The target is a Mur ligase domain-containing protein from Nocardioides sp.

Target sequence: MEGSDVAAGLSARPVRPPLTPFRQIVDWLAAEAPVHADGDPTTLITGISLNSTRIVPGDLYAALPGAFTHGAEFARQALASGAVAVLTDSVGATMVPTGTPVAVVDAPRPLLGSLAAKI

Starting nanobody, numbered sequentially along its chain: QVQLVESGGGLVQAGGSLRLSCAASGSILSMYGVGWYRQAPGKQREVVATSSRSGITYYADSVKGRFTISRDNDKNTVDLQMNNLKPEDTADYYCRAVRFRRLWHKYDYWGQGTQVTVSS

In silico complex, binder last:
């Protein structure tokens, strides 16, 4: 029947990923490099992915230049899989669908470590 | 107000060539990232080729080695030279120009398209 210190309420503290508004992402990037952005600044980001085939809903998709392709060519697929915003460079910016929350910096890759730590 | 007008589409036999041109009025294209997109019937619009403001180009795998994007600042145009055309290149082709002016201010313009049909 009765537990002694029964968690009459839920004593569990569920671990949830932080919810980060897109504006906050842009502000963090702006502290490190010149940034441009568009789209809804209140969009909530819960993670970051560099791989368009491993998107988790709520992700910021980091669309990076590669040796043979540019990650932004897969932006539509990433958005269909649940990505909510894109971080890319000026090359990728012309590939991202109209209306997508997008942040543009000259070199996204060096910024990803600190950005991921803050998300 | 920027307007983009594509030209150069038409019917061509497989193996042939076409040159598409996108002329801009109302602004200078050298201030924009530009690109060519295409949409075949029943398919999603896909990127074909882009050129950044600084001249870095990208090509979709399906067109690498056959298509070339280029700019002509004197004419305020961006062109797509399409060689060795294949029936799967049949689509409506669209020009796009993108520019960020301020932190939260993007210009994003599309042309109305030009049709390319490649017969076998």
């Amino acid at each position: 029947m009765e537990g002694s210190d029964v968690a009459a309420g839920l004593s569990a503290r569920p671990v949830r990923p932080p919810l980060t508004p897109f504006r906050q992402i842009v502000d963090w990037l702006a502290a490190e490099a010149p940034v441009h952005a568009d789209g809804d600044p209140t969009t909530l980001i819960t993670g970051i992915s560099l791989n368009s085939t491993r998107i988790v809903p709520g992700d910021l998709y980091a669309a990076l230049p590669g040796a043979f392709t540019h990650g932004a060519e897969f932006a539509r697929q990433a958005l269909a899989s649940g990505a909510v915003a894109v971080l890319t460079d000026s090359v990728g910016a012309t590939m991202v669908p109209t209306g997508t929350p997008v942040a543009v910096v000259d070199a996204p890759r060096p910024l990803l470590g600190s950005l991921a730590a803050k998300i | 107000q920027v307007q983009l007008v594509e030209s150069g589409g038409g019917l061509v036999q497989a193996g042939g060539s076409l040159r598409l041109s996108c002329a801009a009025s109302g602004s200078i294209l050298s201030m924009y990232g530009v690109g060519w997109y295409r949409q075949a019937p029943g398919k999603q619009r896909e990127v074909v080729a882009t050129s950044s403001r600084s001249g870095i180009t990208y090509y979709a795998d399906s067109v690498k080695g056959r298509f070339t994007i280029s700019r002509d600042n004197d004419k305020n145009t961006v062109d797509l030279q399409m060689n060795n055309l294949k029936p799967e290149d049949t689509a409506d082709y669209y020009c796009r120009a993108v520019r960020f002016r301020r932190l939260w201010h993007k210009y994003d313009y599309w042309g109305q398209g030009t049709q390319v049909t490649v017969s076998s």

All structures and binding outcomes here are computed, and none has been checked by experiment.

## Round 1

The starting nanobody is the reference until a variant beats it. Its V98 rests against target T94, and its R101 grazes target H36. Would a V98L/R101M variant bind better?

Probably not; it is predicted to fall short. No reliable pose emerges, so the cause is unclear, though leucine may crowd T94.

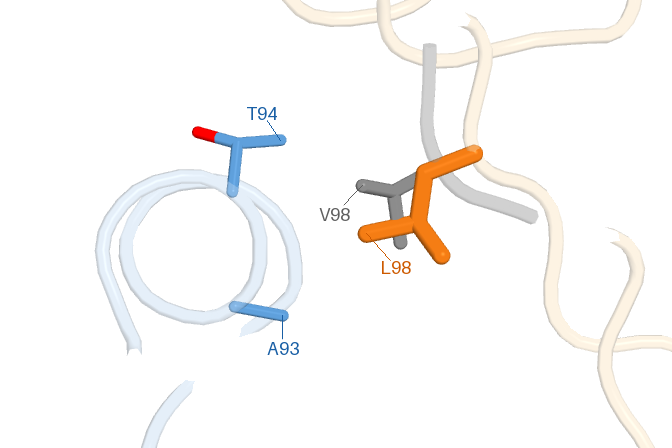
V98L beside target A93 and T94, with the old side chain gray, the new one orange and target residues blue. Each close-up shows one of several predicted models, with close polar atoms joined by dashes; the description keeps to bonds found in a majority of the models.

## Round 2

Binder F100 nestles among target H36, A37, V102 and V104, while binder K106 touches target D38. Should we expect F100Y/K106R to improve binding?

No, expect a large decline. The model cannot place the variant with confidence. One possibility is that tyrosine's hydroxyl suits this largely nonpolar patch poorly.

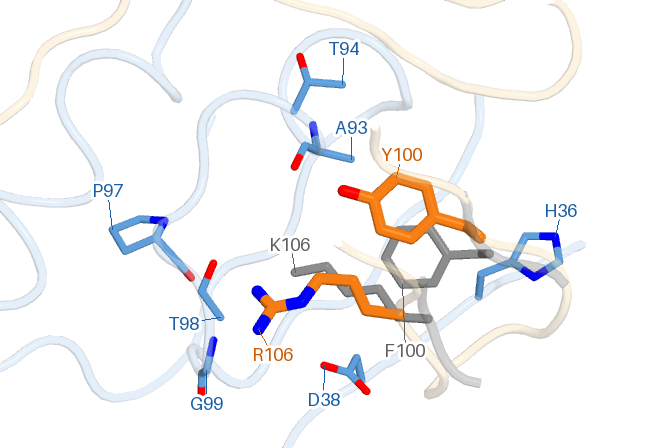
F100Y/K106R overlaid on the reference pose, near target H36, D38 and A93.

## Round 3

In the binder's CDR3 loop, L103 lies against target V35 and H36 and shares a backbone hydrogen bond with target A37, which binder H105 only brushes. Does L103G/H105G raise, lower or preserve binding?

It raises predicted binding greatly, and the variant becomes the reference. Both glycines bond backbone to backbone with A37. Binder W104 gains a hydrogen bond to the target's G39 backbone, while target D38 gains contact with binder F100 and a bond to the binder's K106 backbone. Glycine's flexibility probably lets the loop settle along the target strand, though neither substitution can be credited alone.

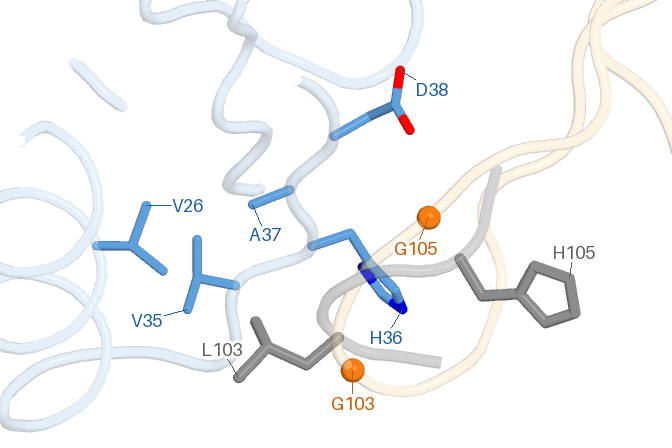
L103G/H105G beside target V35, H36, A37 and D38.

## Round 4

Binder T50 skims target V91, T94 and M95, and binder S52 just reaches V91. If T50V/S52N were built, would it beat the reference?

Most likely, yes, and this predicted gain is carried forward. V50 sits against T94 and M95, while N52 touches V91 and hydrogen-bonds to target S90. Binder Q44 loses contact with target R76. Valine plausibly suits the greasy methionine, and asparagine reaches farther than serine.

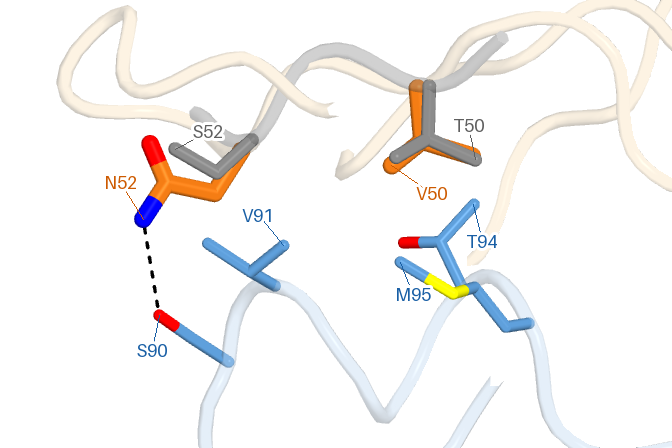
T50V/S52N with target S90, V91, T94 and M95.

## Round 5

Binder G35 grazes target T94. Binder Y58 lies against target T69, H70, E73 and M95, hydrogen-bonding to E73. Should G35R/Y58V improve the binder?

No, expect much weaker binding. There is no dependable pose, but valine lacks tyrosine's reach and hydroxyl, and arginine may not fit where glycine did.

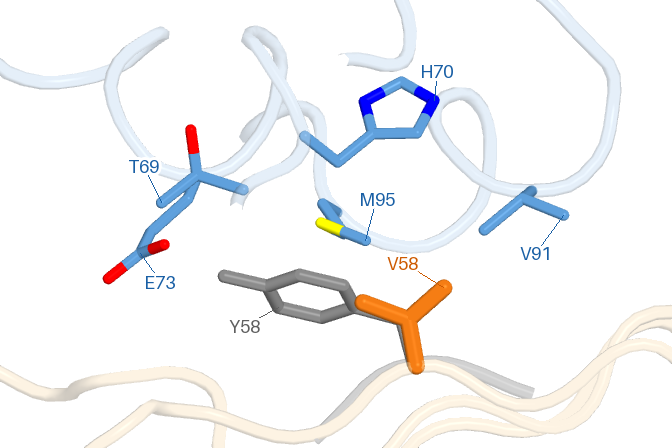
Y58V overlaid on the reference pose, near target H70, E73 and M95.

## Round 6

Binder R101 brushes target H36, and binder D108 hydrogen-bonds to target T98. Does R101F/D108K raise, lower or preserve binding?

It lowers predicted binding sharply. Neither new residue keeps a steady contact, and the binder shifts. Its Y37, V50 and N52 lose, respectively, a bond to the target's T94 backbone, contact with target M95 and a bond to target S90. Lysine cannot replace aspartate as a hydrogen-bond acceptor, which may contribute.

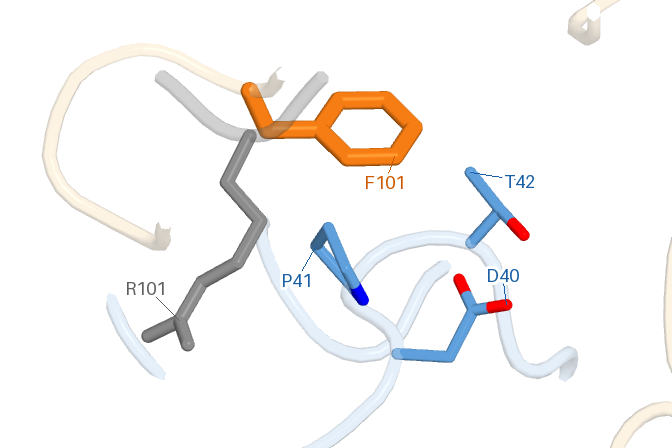
R101F near target D40, P41 and T42, with the reference binder overlaid on the variant's pose.

## Round 7

Binder F100 now contacts target H36, A37, D38, A93, V102 and V104. Binder W104 spans target F22, R23, V26, A37, D38 and P41. Would F100W/W104H outdo the reference?

Probably not; it is predicted to fall far short. The pose is uncertain. Tryptophan may overfill the first site, while histidine offers the second less nonpolar surface.

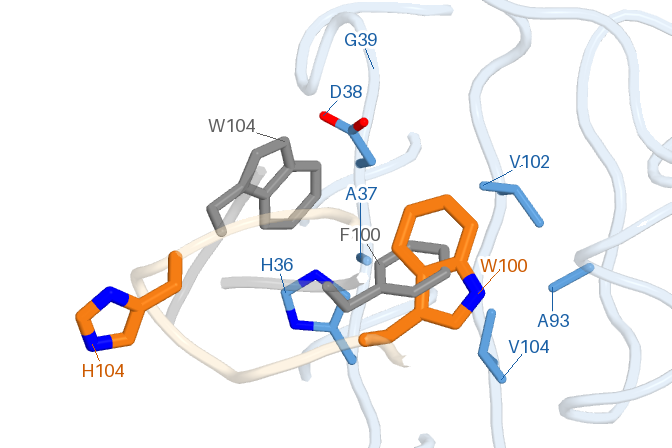
F100W/W104H among target H36, A37, D38, V102 and V104.

## Round 8

Binder G33 and G35 each make only glancing contact with target T94. If we introduce G33S/G35D, should binding improve?

No, expect a steep decline. No convincing pose is found. The glycines may leave room for T94, and burying an aspartate there would be costly.

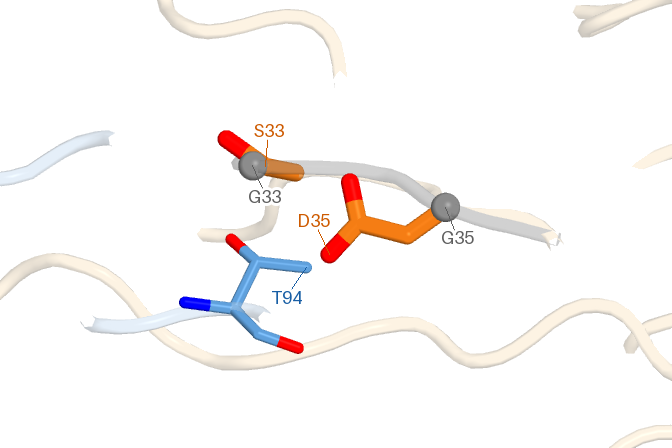
G33S/G35D overlaid on the reference pose, beside target T94.

## Round 9

G33N/Y58P replaces a binder glycine near target T94 and the tyrosine bonded to target E73. Does binding rise, fall or hold?

It is predicted to fall a long way. The variant has no trustworthy placement. Proline removes the aromatic ring and may also distort the binder's strand.

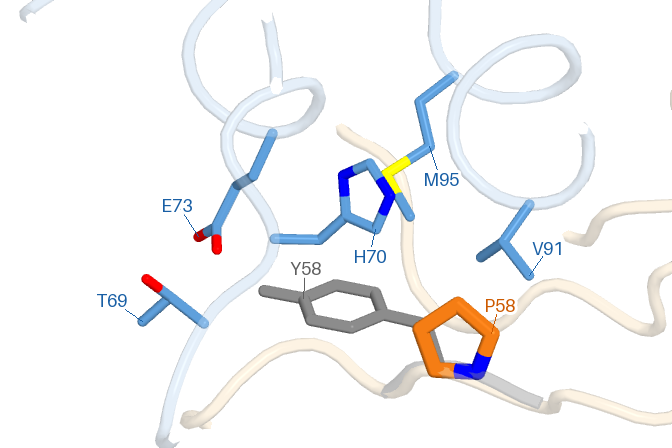
Y58P overlaid on the reference pose, near target T69, H70 and E73.

## Round 10

Binder G33 skims target T94, while binder R96 hydrogen-bonds to target T98 and the backbones of target T94 and V96. Would G33Q/R96Q beat the reference?

Probably not; modelled binding is far poorer. Q33 bonds to target S90 and touches target V91, but Q96 only grazes T94. Other contacts rearrange, with binder N52 losing its S90 bond and binder Q44 gaining one to target R76. The gains apparently cannot replace arginine's network.

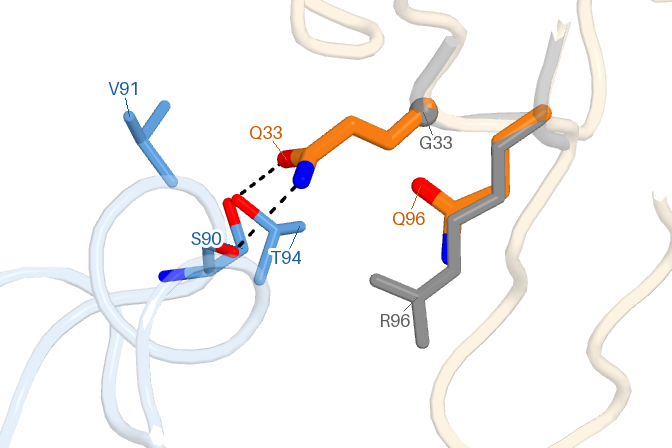
G33Q/R96Q near target S90, V91 and T94, with the reference binder overlaid on the variant's pose.

## Round 11

In the current reference, binder R101 and G103 lightly touch target H36 and A37, respectively. Should we expect R101H/G103A to help?

No, expect a large drop in binding. The pose is unresolved, and such slight contacts do not explain the loss. Position 103 may need a backbone shape that favors glycine.

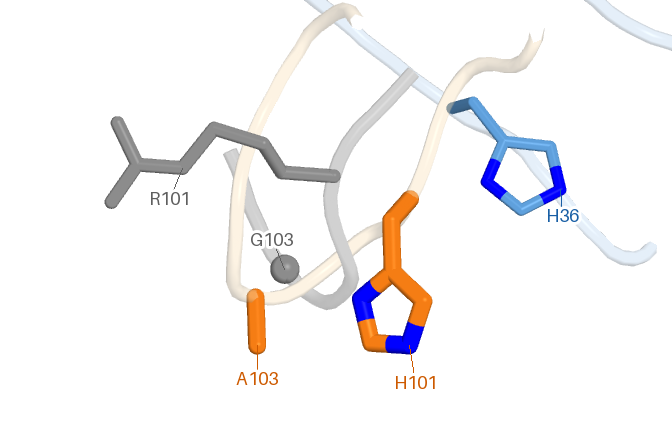
R101H/G103A beside target H36.

## Round 12

Binder W104 covers the patch around target F22 and bonds to the target's G39 backbone, while binder G105 pairs with target A37. Does W104Y/G105T strengthen, weaken or preserve binding?

It weakens predicted binding severely, leaving no credible pose. Tyrosine probably cannot reproduce the indole's shape and bonding, and branched threonine may strain the loop.

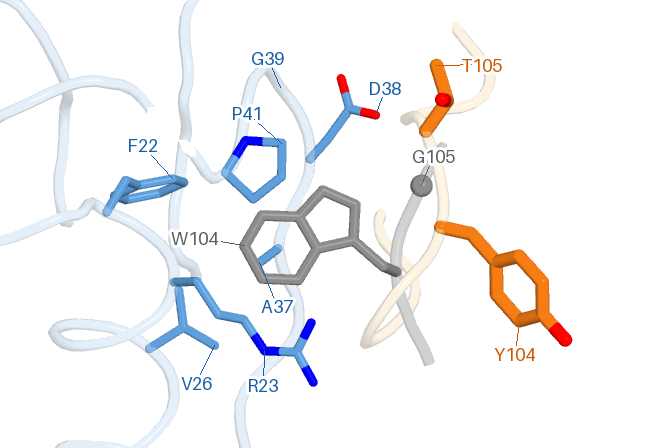
W104Y/G105T overlaid on the reference pose, near target F22, V26, A37 and G39.

## Round 13

Binder R96 bonds to target T94, V96 and T98, and binder F100 occupies the site by target V102 and V104. If built, would R96S/F100I bind better?

Probably not; it is expected to trail far behind. No firm pose results. Serine seems too short for arginine's bonds, and isoleucine lacks phenylalanine's flat face.

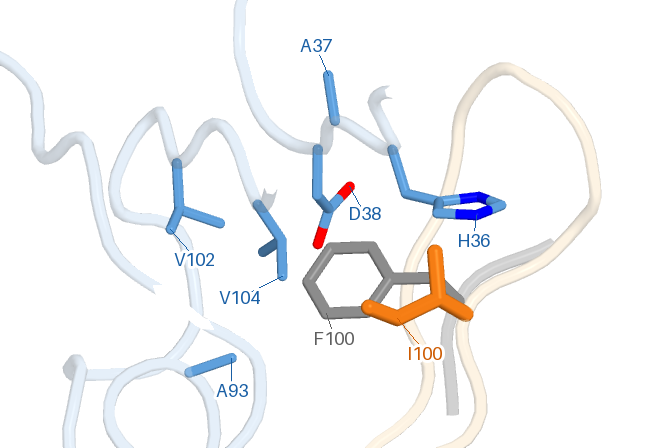
F100I among target H36, A93, V102 and V104.

## Round 14

Binder Y58 hydrogen-bonds to target E73, and the binder's G105 backbone to target A37. Should Y58F/G105D bring an improvement?

No, expect binding to decline heavily. The model settles on no clear pose. Losing the tyrosine hydroxyl could matter, as could placing an aspartate near target D38.

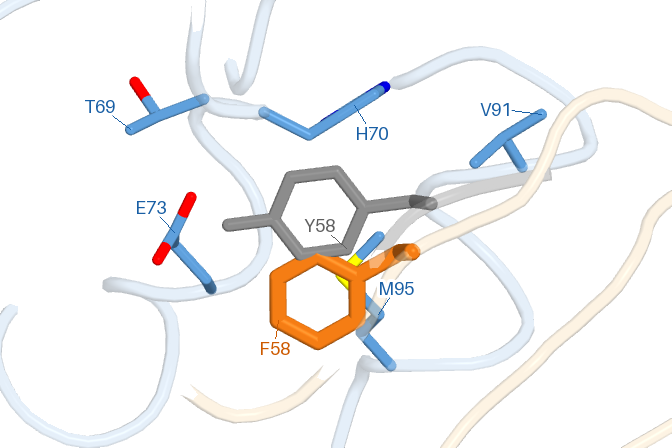
Y58F with target T69, H70, E73 and M95.

## Round 15

Binder Y58 contacts target T69, H70, E73 and M95, while binder K106 touches target D38 and bonds to it through its own backbone. Does Y58K/K106L raise, lower or preserve binding?

It lowers computed binding greatly. L106 keeps both D38 interactions, whereas K58 lies against target V91 and M95 and forms no salt bridge with E73. This suggests that the lost tyrosine is the main cost, although removing the charge at 106 may contribute.

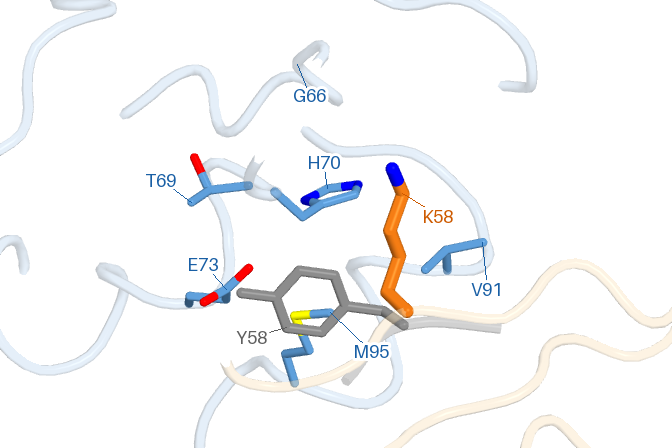
Y58K among target H70, E73, V91 and M95.

## Round 16

Y58R/G103W replaces the binder tyrosine at target E73 and a glycine brushing target A37. Would this variant beat the reference?

Probably not; its predicted binding is far worse. With no reliable pose, we can only infer that arginine mimics the ring poorly or that tryptophan disrupts the loop.

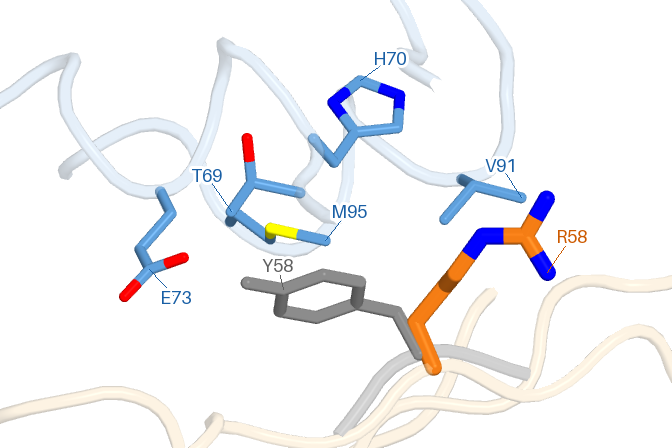
Y58R overlaid on the reference pose, near target H70, E73 and M95.

## Round 17

Binder Y58 bonds to target E73, and binder R96 to target T94, V96 and T98. If we introduce Y58K/R96Y, should binding improve?

No, expect a major decline. K58 touches target H70, V91 and M95, and Y96 leans on T94, but the hydrogen bonds at both positions vanish. That loss probably dominates, and binder D61 also comes close to the like-charged E73.

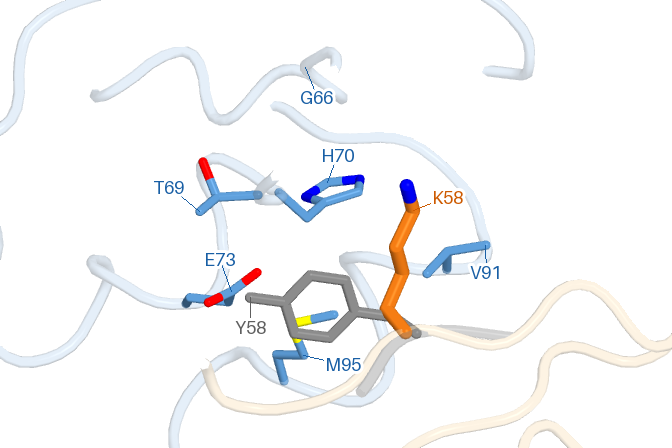
Y58K beside target H70, E73, V91 and M95.

## Round 18

Binder R101 grazes target H36, and binder K106 meets target D38 through packing and a backbone bond. Does R101K/K106R raise, lower or preserve binding?

It raises predicted binding, and both substitutions are kept. K101 still only grazes H36. R106 trades the backbone bond for a salt bridge with D38 and a hydrogen bond to the target's T100 backbone. Elsewhere, binder V47 meets target E73 and M95, and binder Y58 bonds to the target's H70 backbone.

Arginine's broad guanidinium group, able to engage several partners, is the likelier source of the gain. This also points to F100Y as the problem in round 2, although the loop differed then.

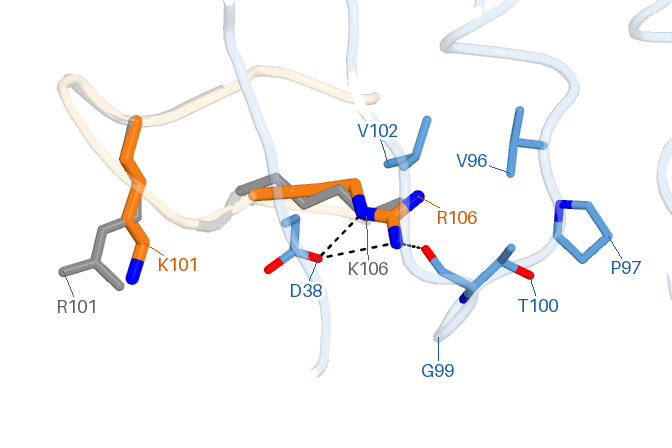
R101K/K106R with target D38, V96 and T100.

## What the target favors

The best design carries T50V/S52N/R101K/L103G/H105G/K106R and is predicted to bind far better than the start.

Final sequence: QVQLVESGGGLVQAGGSLRLSCAASGSILSMYGVGWYRQAPGKQREVVAVSNRSGITYYADSVKGRFTISRDNDKNTVDLQMNNLKPEDTADYYCRAVRFKRGWGRYDYWGQGTQVTVSS

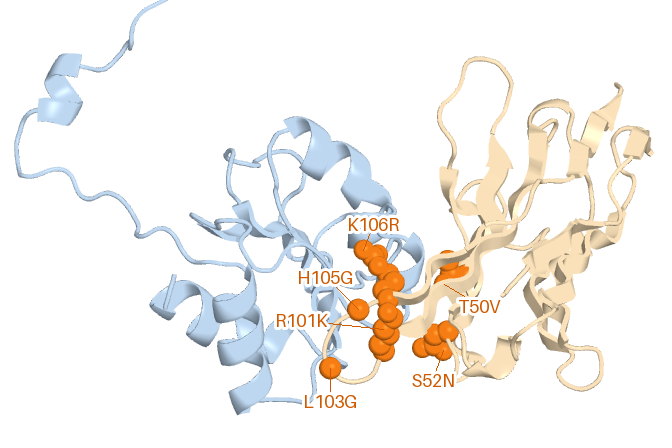
The final complex, with the target pale blue, the binder pale orange and side chains that differ from the start as orange spheres.

The predictions favor a binder with aromatic F100 and W104 on the nonpolar patches beside target A37 and D38, glycines at 103 and 105 to fit the loop along that strand, and arginine at 106 to pair with D38. Along target S90 to T98, they favor nonpolar V50 on the binder and hydrogen bonds from its Y37, N52, R96, D108 and W110. Binder Y58 supplies both a ring and a hydroxyl near target H70 and E73.

They disfavor replacing binder Y58, R96, F100 or W104, even conservatively, reversing the charge at 108, or adding side chains to glycines 33, 35, 103 and 105. Because the substitutions came in pairs, each preference at a single position remains an inference.